# Interface mutations in a minibinder against flagellin

The target was flagellin from Azospirillaceae.

Target sequence: MNHTAFQRASSAYGSAKQTLPPHKLVEALQDRALQLCTSAERHATAGQFDRFHADIVHAIRIYTGLQVVMTNQVGGPSGKALSQLYGAFILALGRAAGGRDVPGRVRRIQERLALHRRLWAKPPKN

Starting binder: MELSLIEKELKEIFGDDAAKRIIKILEKNGIKSLKEEEAKQALEYARLIAKENGPSEDEKIKAFVIYVAFTTGTSFDDEKFVFKFN

All structures and outcomes described here were predicted computationally, and none was tested by experiment.

## 1. Q41R+Y67L

Q41R+Y67L was predicted to be strongly deleterious relative to the starting design. In the binder, Gln41 (helix 3) had contacted target Lys80 and hydrogen-bonded to Gln84, while Tyr67 (helix 4) had lain against Ala81 and Leu85, hydrogen-bonding to the Ala81 backbone. The variant could not be placed reliably on the target, and the effects of its mutations could not be separated.

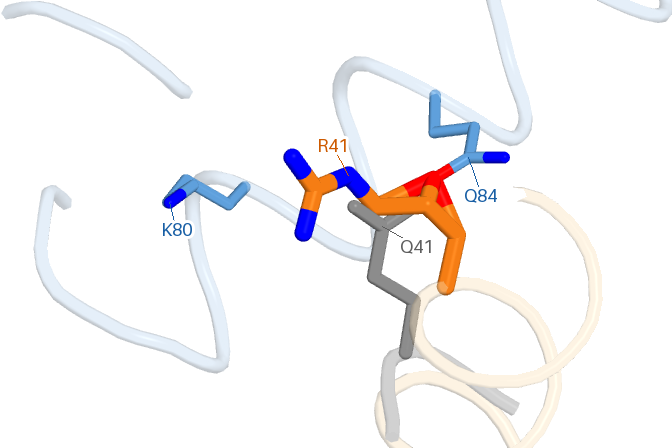
Q41R is shown with the old side chain in gray, the new one in orange, and target Lys80 and Gln84 in blue. Here and below, any dashes link polar atoms that lie close in one sampled model; the discussion ignores those that don't recur across predictions.

## 2. K51E

Predicted affinity was much lower with K51E. Binder Lys51, in helix 3, had made no consistent target contact, yet reversing its charge left the binding mode uncertain. The contacts did not explain the loss.

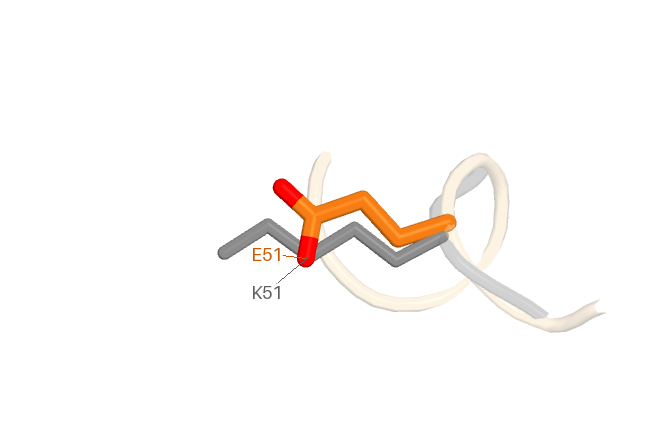
K51E is overlaid on the earlier pose, with no target residue near enough to draw.

## 3. Y45I

Y45I, in helix 3, was predicted to be highly deleterious. Binder Tyr45 had rested against target Leu82 and Leu85 and hydrogen-bonded to His116. Isoleucine gave no dependable complex, probably because it lacks the ring's reach and the hydroxyl.

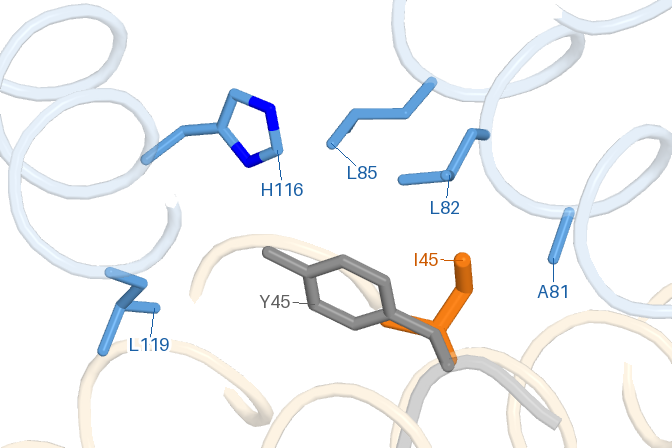
Y45I is overlaid on the earlier pose near target Leu82, Leu85 and His116.

## 4. Y45V

Y45V also gave far lower predicted affinity. With the still smaller valine, the binder had no well-defined position, suggesting that hydrophobicity alone could not replace tyrosine here.

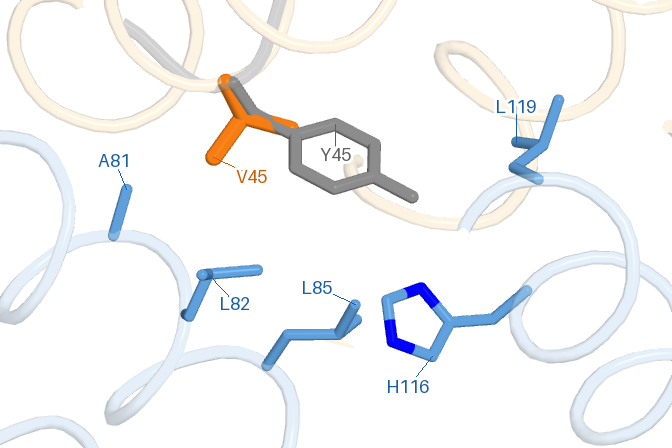
Y45V is superimposed on the earlier pose beside target Leu82, Leu85 and His116.

## 5. Y45I+L48K

For Y45I+L48K, predicted affinity was again much lower. Binder Leu48, in helix 3, had contacted target Ser78 and Leu82, and the variant yielded no reliable complex. A charge may be unwelcome beside Leu82, but Y45I alone had already caused a large loss.

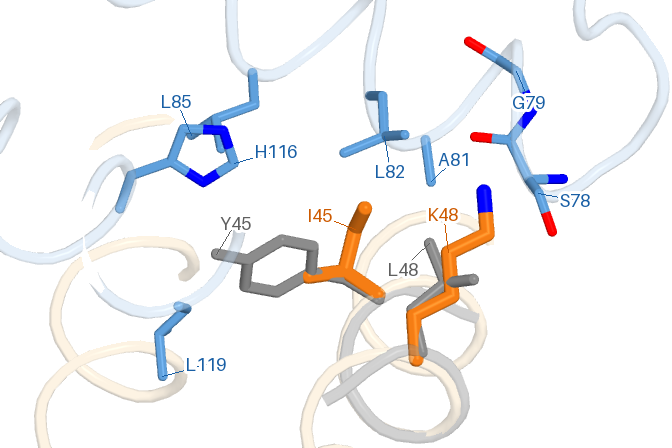
Y45I+L48K is overlaid on the earlier pose with target Ser78, Leu82, Leu85 and His116.

## 6. F70L

F70L, in helix 4, was predicted to be strongly beneficial and was carried forward. Binder Phe70 had touched target Ala88, Phe89, Ala92 and Arg112, whereas leucine met only Phe89 and Arg112. The smaller, more flexible side chain may have fitted better between the target helices, although the contacts alone did not account for the gain.

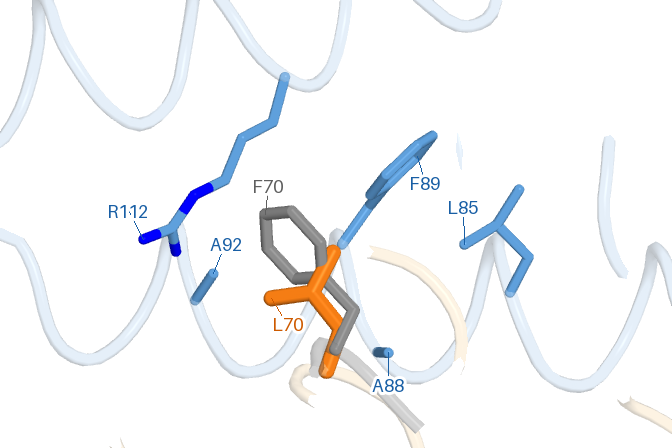
F70L is shown among target Ala88, Phe89, Ala92 and Arg112.

## 7. Q41W

Adding Q41W gave higher predicted affinity, making this the best design so far. Like glutamine, binder Trp41 lay against target Lys80 and Gln84, and its broad ring plausibly covered their aliphatic portions better. The gain came despite the loss of binder Glu37's salt bridge to Lys80 and binder Leu70's contact with Arg112.

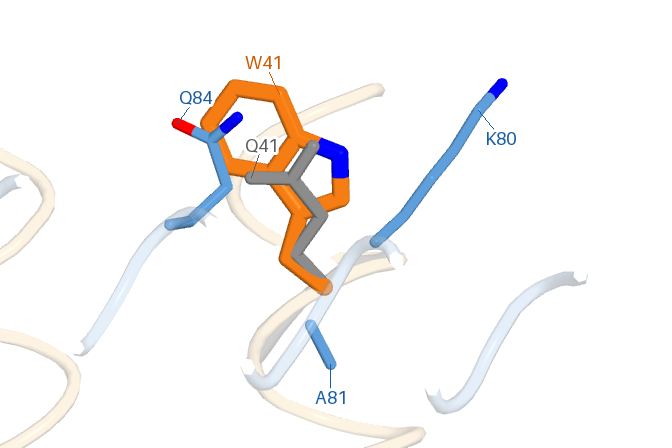
Q41W is shown beside target Lys80, Ala81 and Gln84.

## 8. T71M+N86M

T71M+N86M was predicted to be strongly deleterious. Binder Thr71, in helix 4, had contacted target Gln84, while the terminal Asn86 had only grazed target Arg108. The variant had no trustworthy placement. A longer side chain at 71 may have crowded the interface, but neither mutation was tested alone.

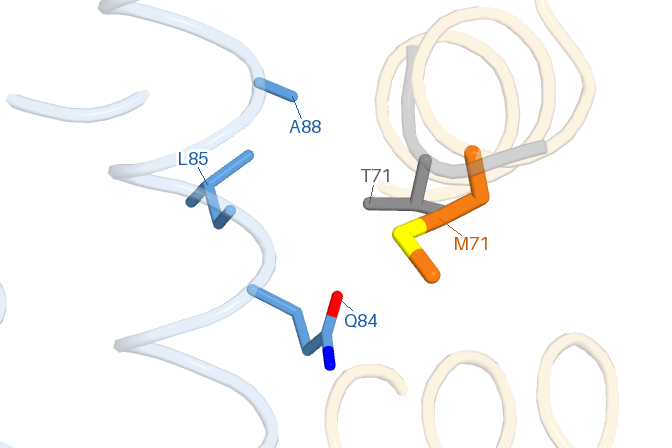
T71M is shown near target Gln84, Leu85 and Ala88.

## 9. Y45V+F76D

Predicted affinity was far lower for Y45V+F76D. The binder adopted a different pose, with Val45 against target Ala28 instead of the site at Leu82, Leu85 and His116. In the binder's loop, Phe76 had brushed target Arg95, and Asp76 found no regular partner. Losing Tyr45 may have been enough to cause the decline.

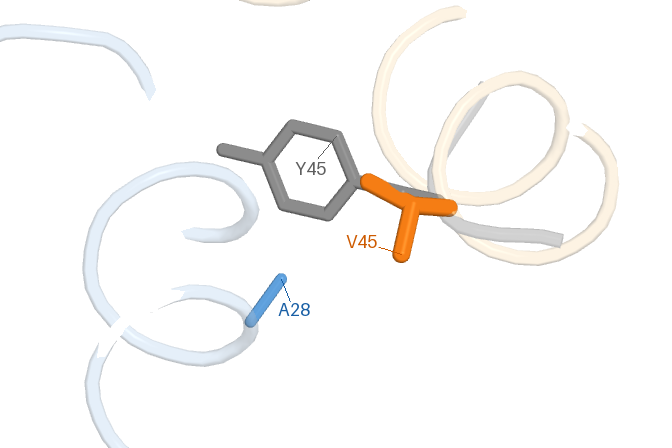
Y45V is shown with target Ala28, with the old binder overlaid on the new pose.

## 10. I49V+N86T

I49V+N86T was predicted to be neutral and was not retained. In helix 3, binder Val49 sat against target Leu119, which isoleucine had only skimmed, while Thr86 lost asparagine's marginal contact with target Arg108. Both modest changes appeared to be tolerated together.

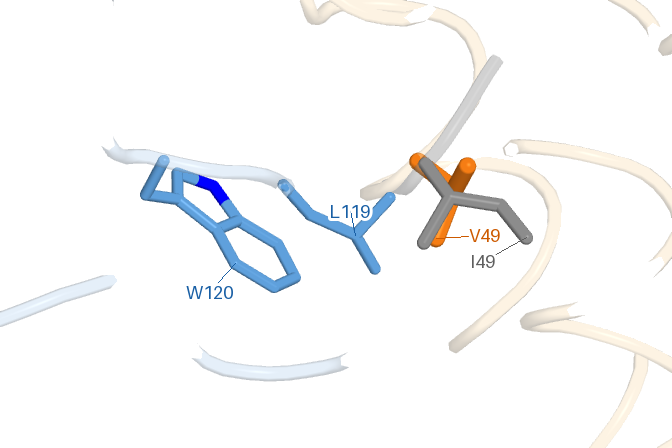
I49V is shown beside target Leu119 and Trp120.

## 11. K51E

K51E, now on the design carrying F70L+Q41W, again gave much lower predicted affinity. Neither lysine nor glutamate held a persistent target contact, so the cause remained unclear.

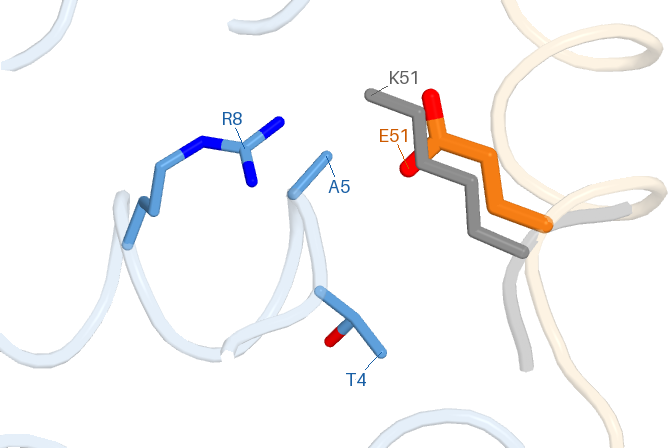
K51E is shown with target Thr4, Ala5 and Arg8.

## 12. K51E+E52K

K51E+E52K was predicted to be beneficial, and both mutations were carried forward. In the loop after helix 3, binder Glu52 had scarcely reached target Leu119. Lys52 instead hydrogen-bonded to the backbone of target Trp120 and Lys122 and lay along Lys122, while binder Ala50 and Glu51 formed backbone hydrogen bonds with target Lys125.

Binder Trp41 and Tyr45 gained packing against target Ala81 and His116, respectively. Meanwhile, binder Glu44 lost its hydrogen bond to target Ser78, and binder Lys62 and Ala63 left Leu115.

Since K51E alone had been deleterious, E52K made the difference in this background, perhaps because lysine can donate hydrogen bonds to backbone carbonyls and glutamate cannot. Whether it needed Glu51 was not tested.

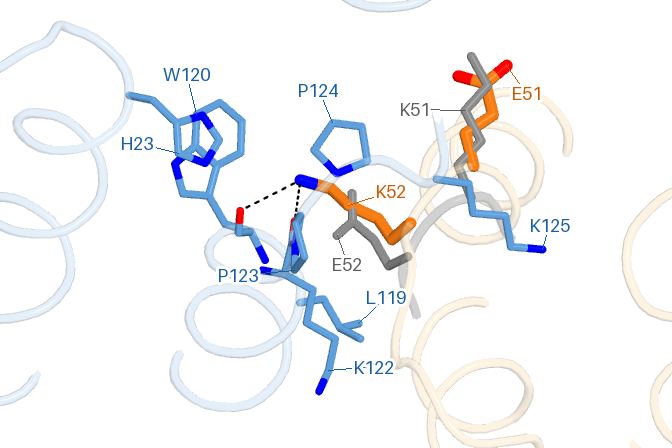
K51E+E52K is shown with target Leu119, Trp120, Lys122 and Lys125.

## 13. E59K

With E59K, in helix 4, predicted affinity was far lower than for the best design so far. Binder Lys59 kept glutamate's contact with target Leu119 and added Leu115, but brought a positive charge near Arg118, the salt-bridge partner of Glu59 in the starting design. Repulsion was a likely cause. Binder Lys62 and Ala63 regained Leu115, but Tyr45 and Ile49 lost packing against target His116 and Leu119, and Ala50 lost its bond to Lys125.

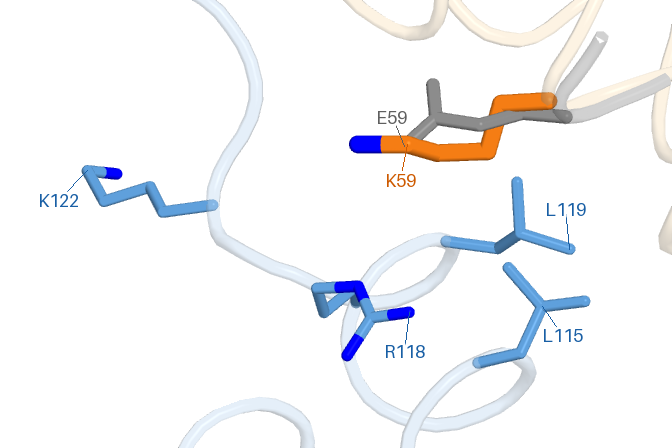
E59K is shown near target Leu115, Arg118 and Leu119.

## 14. F76W

F76W left predicted affinity essentially unchanged and was not kept. Binder loop residue Phe76 by now rested against target Arg112. Tryptophan preserved that contact and also reached Ala92, suggesting that either aromatic ring sufficed.

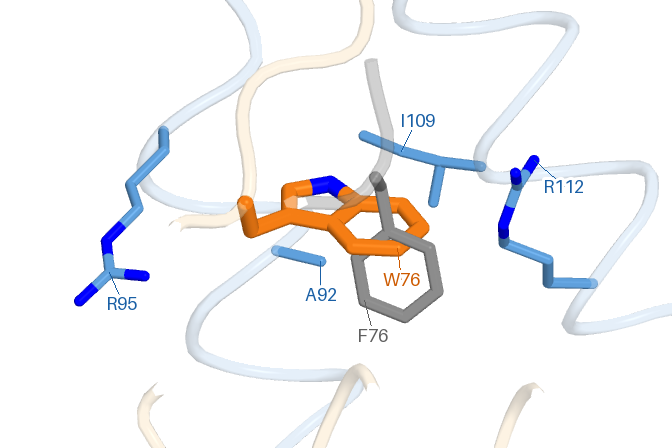
F76W is shown with target Ala92 and Arg112, with the old binder overlaid on the new pose.

## 15. E51Q+Y67E

E51Q+Y67E was predicted to be highly deleterious, and no reliable complex emerged. Binder Glu51 had bonded to target Lys125 through its backbone, which glutamine could in principle also do. Y67E seemed the likelier cause, as it replaced a ring with a charge beside nonpolar target Ala81 and Leu85, but it was not isolated.

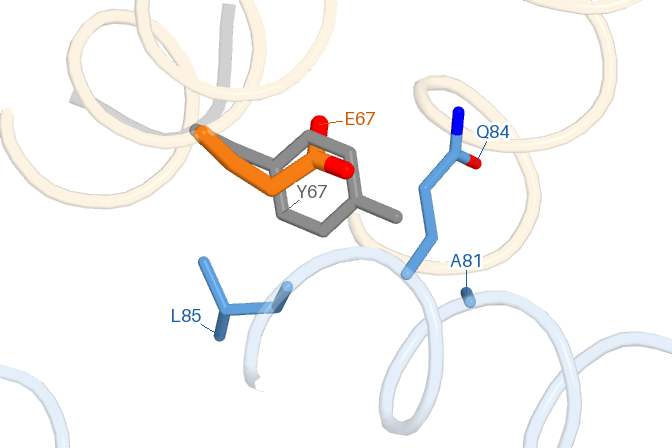
Y67E is shown beside target Ala81, Gln84 and Leu85.

## 16. Y67S

Y67S resulted in much lower predicted affinity. Binder Ser67 made no lasting target contact. It was presumably too short to cover target Ala81 and Leu85, or to bring its hydroxyl to the Ala81 backbone as tyrosine had.

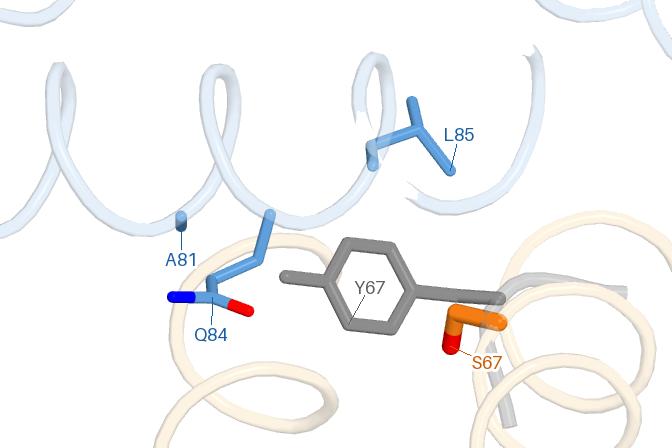
Y67S is shown near target Ala81, Gln84 and Leu85.

## Final design and interface requirements

The best design overall carried Q41W+K51E+E52K+F70L. Its interface was modelled with confidence, and its predicted affinity was far higher than that of the starting design.

Final binder: MELSLIEKELKEIFGDDAAKRIIKILEKNGIKSLKEEEAKWALEYARLIAEKNGPSEDEKIKAFVIYVALTTGTSFDDEKFVFKFN

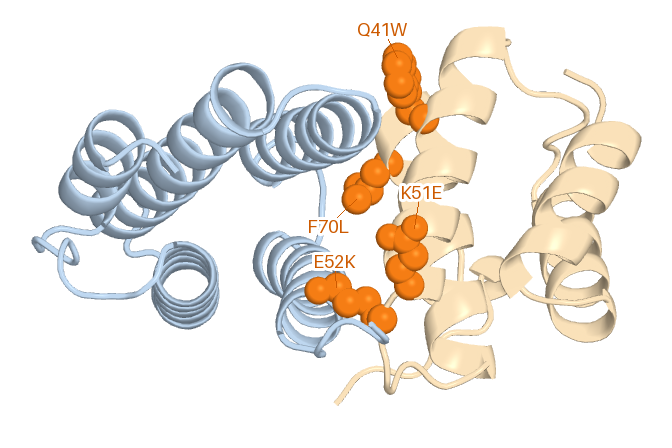
The final complex is shown with the target in pale blue, the binder in pale orange, and side chains differing from the start as orange spheres.

The predictions favored tyrosine at binder positions 45 and 67, where it combined packing around target Leu85 with hydrogen bonds to His116 and the Ala81 backbone, respectively. Around these anchors, they preferred tryptophan at 41 over target Lys80 and Gln84, leucine rather than phenylalanine at 70 against Phe89, and lysine at 52, alongside Glu51, to engage the backbone of the target's C-terminal region. Position 76 accepted either phenylalanine or tryptophan.

They disfavored smaller side chains at 45 or 67, a positive charge at 59 near target Arg118, and Glu51 without Lys52. Lysine at 48 and methionine at 71 occurred only in deleterious pairs, so the case for avoiding them was less certain.